Client: The target is the Holliday junction branch migration complex subunit RuvA from Acidovorax sp.: MIGKLTGTLLEKNPPEVLVDCHGVGYEVQVSMSTFYNLPAVGERVSLLTQFIVREDAQLLYGFGTAQERQAFRELIKISGVGPRTALSILSGMGVADLAQAVSLQEAGRLVKVPGIGKKTAERLLLELKGKLGADVGVRAHAANDNQADILQALLALGYNDKEAAAALKALPADVGVSEGIKLALKSLSK

The starting minibinder is: GREELERYPREMKERYGEDFDEYERVFEEIMRRNYPGVSDIDYLAFMRFDFEVFLPMLARARQ

Backbone model:
Amino acid sequence: MIGKLTGTLLEKNPPEVLVDCHGVGYEVQVSMSTFYNLPAVGERVSLLTQFIVREDAQLLYGFGTAQERQAFRELIKISGVGPRTALSILSGMGVADLAQAVSLQEAGRLVKVPGIGKKTAERLLLELKGKLGADVGVRAHAANDNQADILQALLALGYNDKEAAAALKALPADVGVSEGIKLALKSLSK
Amino acid sequence: GREELERYPREMKERYGEDFDEYERVFEEIMRRNYPGVSDIDYLAFMRFDFEVFLPMLARARQ
């Protein structure tokens, strides 16, 4: 029904934002991944949305990318995974990481997301198999696994996406993971 | 508001003890690393949202 909103970001009250579209204020729930990339209050924003109608509620969920929205749509089809749980999963594990974990069938990565136990992780792997663009994760692994590993290490150490991307850009294309991390950390400490 | 969010971790630790401490530790480890520029109050808001997804399981375990 409602698939996209473009307007002025009026309020940030996580996990909810208020977007003004020509005098209509839409309350939209977002993941932390989407929230992190939002502009400042007062700026223009565009969100892809999923509209969910229940007997007692009309709810908008917002996404920064089509890939995140598609992942949300697949997650909520899974028994025991509602919209709030789906947002929590996407907050604790970005879409690319989720797709990779599904492609490689790595339950151990999913159980590290807050609130995800073994049984839920196993069901997620089964139900999401082949549905999140698993080819993207496999191609990234085949094409540039070292840079993906280095990026993950830098993010795990607390560097933001902008800092990590800049450090990766400075590395030799064929650098090993261990050496690449060391070189990236040197460039980030300066 | 802000004051309620700032009290939230202490109140949840009082009610749920080590179960909340473990949850808070994992949540902070993942979210601080993934989203380092987010303010403390915004982290607390997402933590409350996330923890409330799992409250029914925690309440059942304490009975």
């Amino acid at each position: 029904m409602i698939g996209k909103l473009t307007g002025t970001l009026l309020e940030k009250n996580p996990p909810e934002v208020l977007v003004d579209c020509h005098g209509v204020g839409y309350e939209v729930q977002v993941s932390m991944s989407t929230f992190y990339n939002l502009p400042a209050v007062g700026e223009r924003v565009s969100l892809l949305t999923q509209f969910i109608v229940r007997e007692d509620a009309q709810l908008l969920y917002g996404f920064g990318t089509a890939q995140e929205r598609q992942a949300f749509r697949e997650l909520i089809k899974i028994s025991g995974v509602g919209p709030r749980t789906a947002l929590s999963i996407l907050s604790g594990m970005g879409v690319a990481d989720l797709a990779q974990a599904v492609s490689l069938q790595e339950a151990g990565r999913l159980v590290k997301v807050p609130g995800i136990g073994k049984k839920t992780a196993e069901r997620l792997l089964l139900e999401l198999k082949g549905k999140l663009g698993a080819d993207v994760g496999v191609r990234a692994h085949a094409a540039n696994d070292n840079q993906a590993d280095i990026l993950q290490a830098l993010l795990a150490l607390g560097y933001n996406d902008k800092e990590a991307a800049a450090a990766l850009k400075a590395l030799p294309a064929d650098v090993g993971v261990s050496e690449g991390i060391k070189l990236a950390l040197k460039s980030l400490s300066k | 508001g802000r004051e309620e969010l700032e009290r939230y971790p202490r109140e949840m630790k009082e009610r749920y003890g080590e179960d909340f401490d473990e949850y808070e530790r994992v949540f902070e480890e993942i979210m601080r690393r993934n989203y380092p520029g987010v303010s403390d109050i915004d982290y607390l808001a997402f933590m409350r949202f996330d923890f409330e997804v799992f409250l029914p399981m925690l309440a059942r375990a304490r009975q």

Consultant: Every structure and outcome here is a computed prediction, unconfirmed by experiment.

Client: What does D50→E do? In binder helix 3, D50 hydrogen-bonds to target S88.

Consultant: Predicted binding is about the same, so the start remains the working design. E50 keeps that bond, rests against S88 and also bonds to target S91. Other contacts shift, and binder E52 loses its salt bridge to target R84, so gains and losses may cancel.

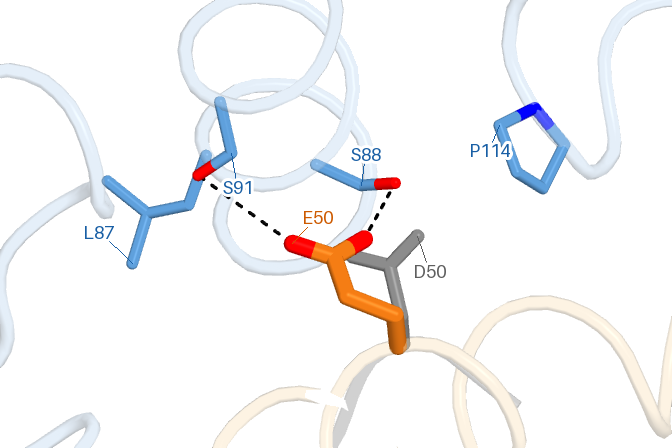
D50→E near target S88 and S91, with the old side chain gray, the new one orange and target residues blue. The close-ups each come from a single predicted structure, whose polar contacts are dashed; the text follows the consensus of the predictions, so the two can differ.

Client: And A45→G + F49→W? In helix 3, A45 touches target P14, while F49 lies against target P15, R84 and L87.

Consultant: This variant scores below the start and is set aside. Neither new residue can be placed reliably, so contacts offer no explanation, and neither swap can be blamed alone.

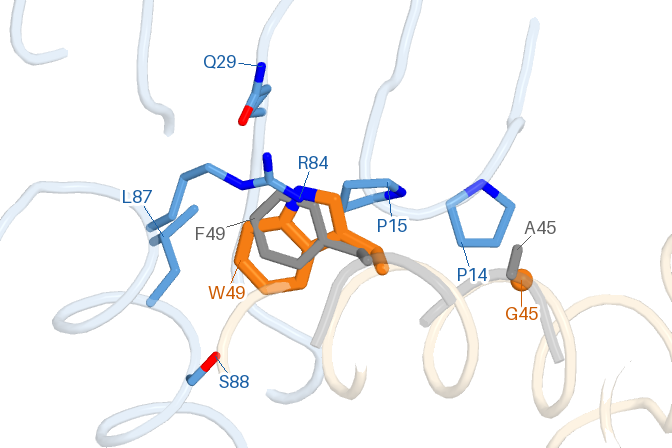
A45→G + F49→W near target P14, P15, R84 and L87.

Client: What about I41→R? I41, also in helix 3, has no consistent contact with the target.

Consultant: Computed binding goes up sharply, and this becomes the working design. R41 hydrogen-bonds to target N13 and the backbone of target K12, while binder Y35 gains bonds to target S33. A polar side chain probably suits this polar edge better than a hydrophobic isoleucine.

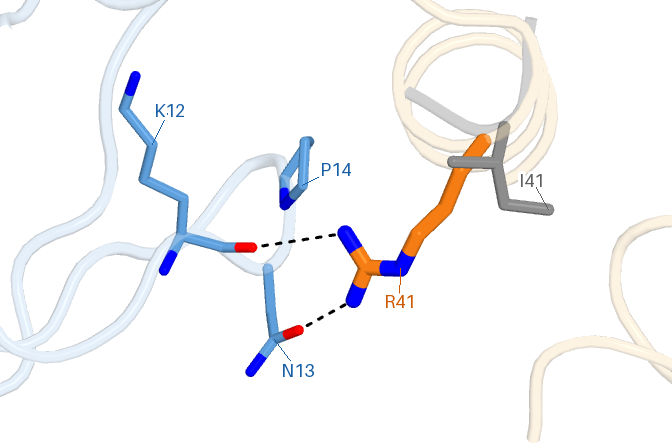
I41→R beside target K12, N13 and P14.

Client: How does V26→L + A45→G + P56→E fare? V26 in helix 2 touches target P114, A45 touches target P14, and P56 in helix 3 has no regular partner.

Consultant: It is predicted to bind much more tightly, and all three swaps are kept. L26 reaches target K112 as well as P114, G45 only grazes P14, and E56 forms a salt bridge with target R84. Binder M57 and R60 now meet target T85 and G80, respectively. Leucine's reach, the charge pairing and the removal of a proline from a helix could each help, but their shares are unknown.

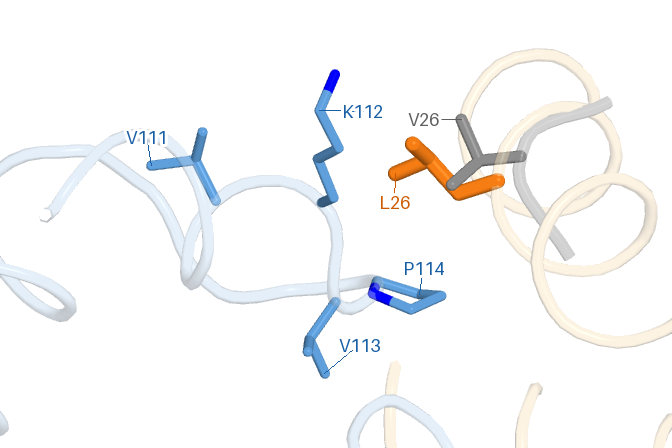
V26→L beside target K112 and P114.

Client: What happens with Y23→F + D50→E? Y23 in helix 2 sits against target P114, and D50 bonds to target S88.

Consultant: Predicted binding is stronger, so both join the working design. F23 stays on P114, and E50 both bonds to S88 and leans on it. Phenylalanine may suit the nonpolar proline ring better. However, D50→E was neutral only in a different background, so F23 cannot take sole credit.

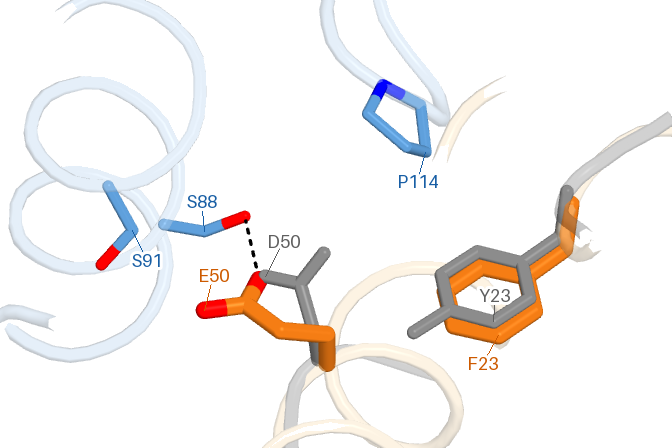
Y23→F + D50→E near target S88, S91 and P114.

Client: And P9→E? P9 is in helix 1, with no lasting target contact.

Consultant: Computed binding hardly moves, and the swap is not kept. E9 finds no partner either, probably because it lies away from the interface.

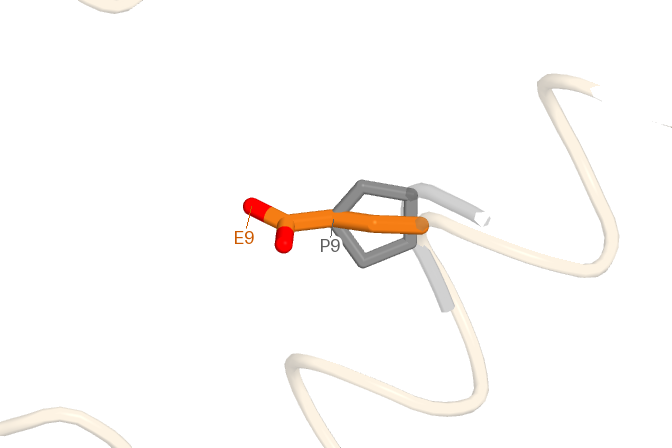
P9→E, with no target residue near enough to draw.

Client: What of R41→Q + G45→Y + E50→T? R41 bonds to target K12 and N13, G45 grazes target P14, and E50 bonds to target S88.

Consultant: The combination is predicted to impair binding, so the working design stands. Q41 loses arginine's bonds, and T50 only brushes target S88 and P114. Y45 settles on N13 and P14, while binder F46 loses target P14 and P15. Tyrosine may crowd its neighbour, or threonine may be too short, but the swaps are not separated.

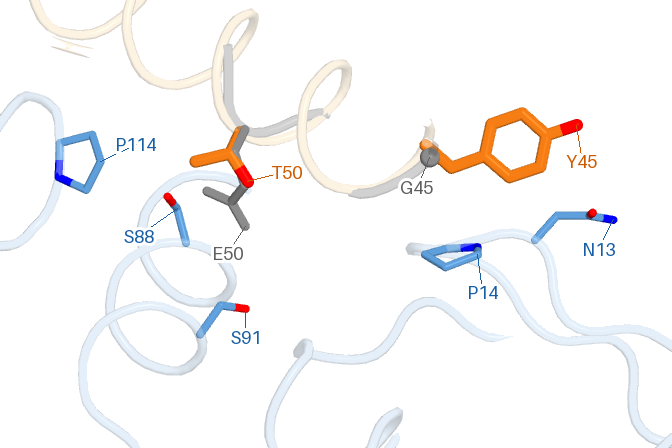
G45→Y + E50→T near target N13, P14 and S88.

Client: How about R41→T + R60→Q? R41 has those bonds to target K12 and N13, and R60 in helix 3 touches target G80 and bonds to its backbone.

Consultant: It scores level with the working design and is not adopted. Q60 keeps the G80 contacts, while T41 has no stable partner. R41's hydrogen bonds thus seem dispensable here, and the earlier gain may owe something to losing isoleucine.

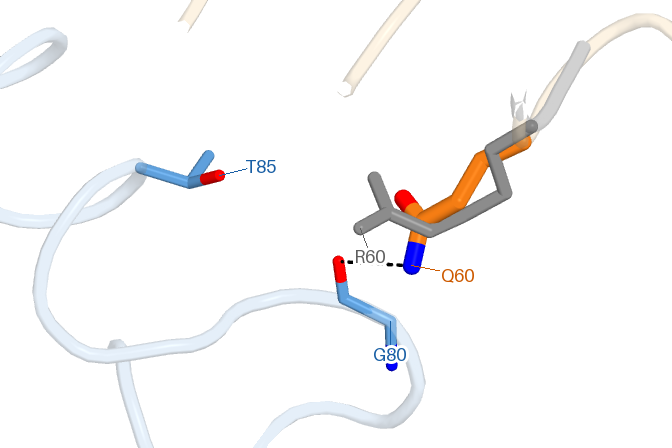
R60→Q beside target G80 and T85.

Client: And R60→Q alone, at that same contact with target G80?

Consultant: Predicted binding is essentially unchanged, and R60 stays. Glutamine touches G80 and bonds to its backbone too, which suggests that the positive charge is unnecessary.

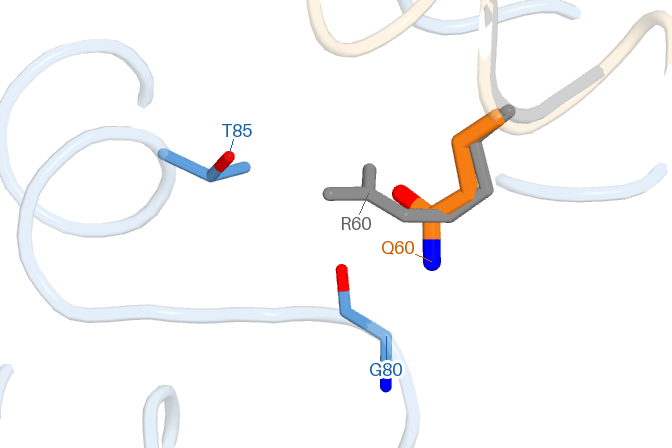
R60→Q as a single swap, near target G80 and T85.

Client: What does V38→M + F49→Y do? V38, in the loop before helix 3, touches target M32 and Y36, and F49 touches target P15 and R84.

Consultant: Computed binding stays about level, so neither is kept. Y49 holds the same partners, suggesting room for a hydroxyl. M38 only skims Y36, and binder R60 leaves target G80, apparently at little net cost.

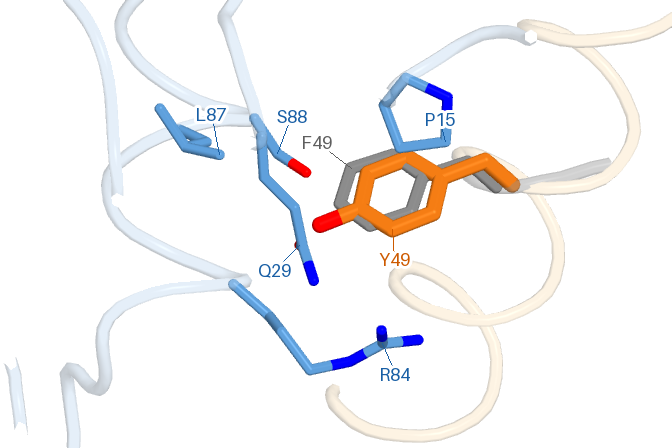
F49→Y near target P15 and R84.

Client: What about P36→I + F46→Y? The backbone of loop residue P36 bonds to target Y36. F46 in helix 3 nestles among target P14, P15, S31, M32 and F35.

Consultant: Predicted binding is far weaker, and the pair is dropped. I36 has no dependable contact. Y46 keeps phenylalanine's partners and adds bonds to the target backbone at V30, S31 and M32, while binder R33 comes near the like-charged target K112. Burying a hydroxyl may cost more than those bonds repay, or the loop may need proline's rigidity.

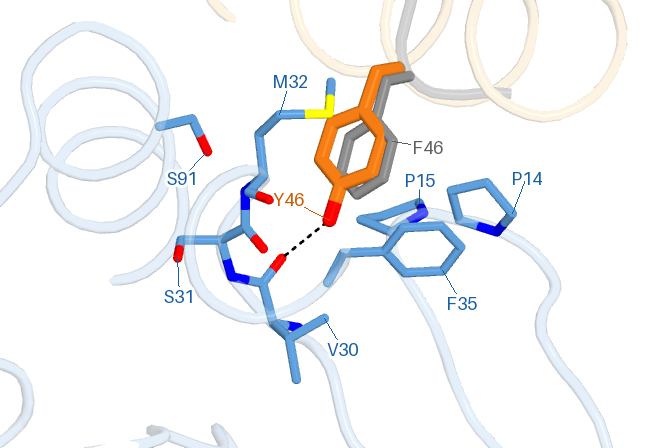
F46→Y among target P14, P15, V30, S31, M32 and F35.

Client: And N34→Q + D42→V + F46→L? N34 in helix 2 brushes target Y36, S91 and G92. D42 in helix 3 touches target P14 and F35, and F46 fills the pocket just described.

Consultant: This variant scores about even with the working design, which is retained. Q34 bonds to the backbone of G92, V42 keeps aspartate's partners, and L46 touches only target P14 and M32. A smaller nonpolar residue seems tolerable at 46, though the other swaps may compensate.

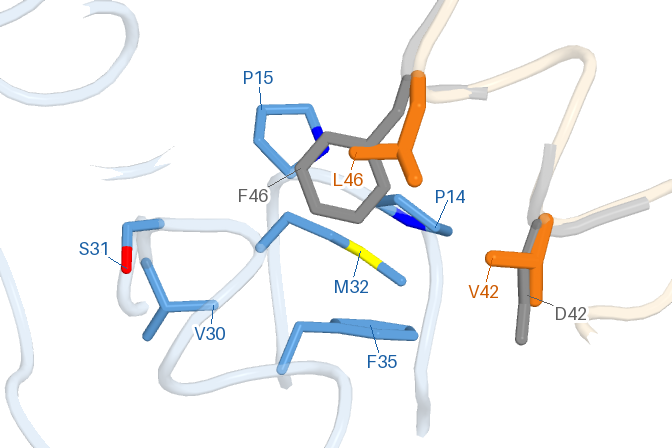
D42→V + F46→L near target P14, M32 and F35.

Client: How does Y35→W + F49→Q + R60→H fare? Loop residue Y35 lies against target M32, S33, Y36 and S91, bonding to both serines. F49 touches target P15 and R84, and R60 bonds to target G80.

Consultant: Computed binding goes down steeply, so none is kept. W35 retains its neighbours but loses the S33 bonds. Q49 touches P15 and bonds to R84 instead of lying against it, and H60 scarcely reaches G80. Since the G80 contact seemed expendable before, the changes at 35 and 49 are likelier causes.

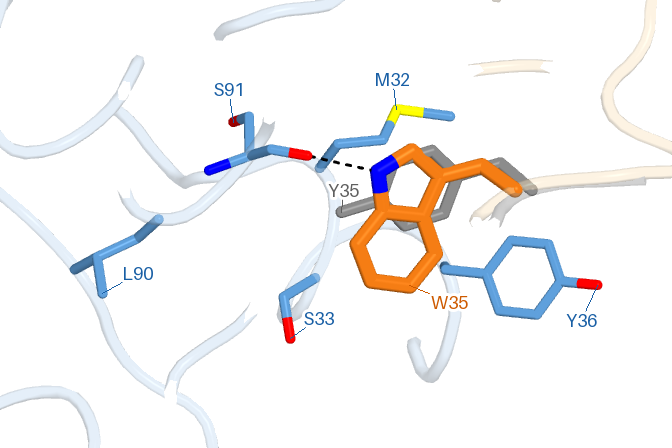
Y35→W among target M32, S33, Y36 and S91.

Client: What happens with L26→W + Y35→F + V53→N? L26 touches target K112 and P114, Y35 bonds to target S33 and S91, and V53 in helix 3 touches target R84 and S88.

Consultant: It is predicted to bind much more weakly and is set aside. Binder F35 loses the bonds to both serines. W26 shifts onto target G92, V113 and P114, while binder I30 loses P114, and N53 bonds to R84 and S88. The missing hydroxyl, the bulk at 26 and the polarity at 53 could each contribute.

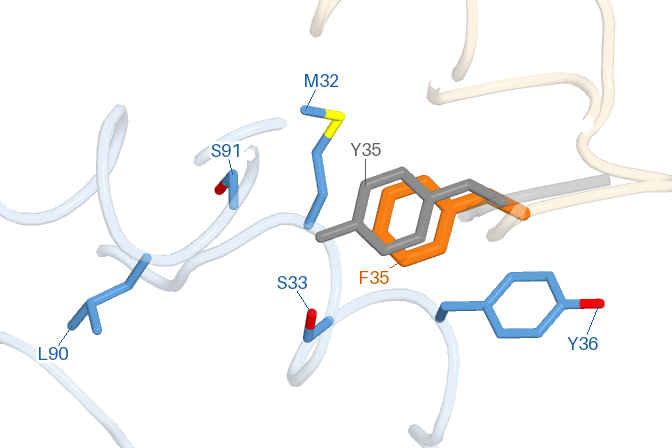
Y35→F among target M32, S33, Y36 and S91.

Client: And I30→W? In helix 2, I30 rests on target G92 and P114.

Consultant: This swap scores far below the working design and is not kept. W30 lies against target M32, S91 and G92, bonding to the backbone of the latter two. Meanwhile binder F23, L26 and Y35 lose their packing against target P114, K112 and S91, respectively. The large ring probably makes its contacts at its neighbours' expense.

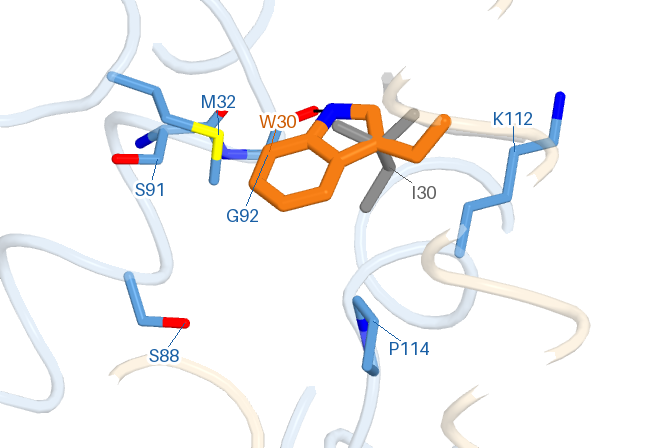
I30→W near target M32, S91, G92 and P114.

Client: Which design is best overall?

Consultant: The working design carrying Y23→F + V26→L + I41→R + A45→G + D50→E + P56→E scores far above the start, with a confidently predicted interface. Its sequence is: GREELERYPREMKERYGEDFDEFERLFEEIMRRNYPGVSDRDYLGFMRFEFEVFLEMLARARQ

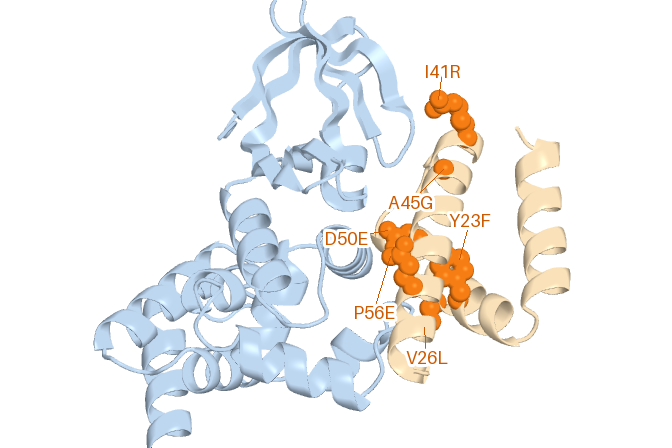
The final complex, with the target pale blue, the binder pale orange and side chains that differ from the start as orange spheres.

Client: So what does this target want from a binder?

Consultant: The predictions favor nonpolar binder residues around target P114: phenylalanine at 23, leucine at 26 and isoleucine at 30. In the loop, they favor tyrosine at 35, bonding to target S33 and S91, followed by proline.

Along helix 3, they favor a nonpolar residue at 46 against target P14 and M32, phenylalanine or tyrosine at 49 against target P15, and valine at 53. Glutamates at 50 and 56 pair with target S88 and R84. Arginine is favored over isoleucine at 41, though threonine appears to serve too, and 60 accepts arginine or glutamine.

The clearest thing to avoid is tryptophan at 30. With less certainty, because the swaps came in groups, the predictions also disfavor replacing binder Y35 or P36, tryptophan at 26 or 49, tyrosine at 45 or 46, and polar amides at 49 or 53. Extra hydrogen bonds alone do not ensure stronger predicted binding, especially when existing packing is lost.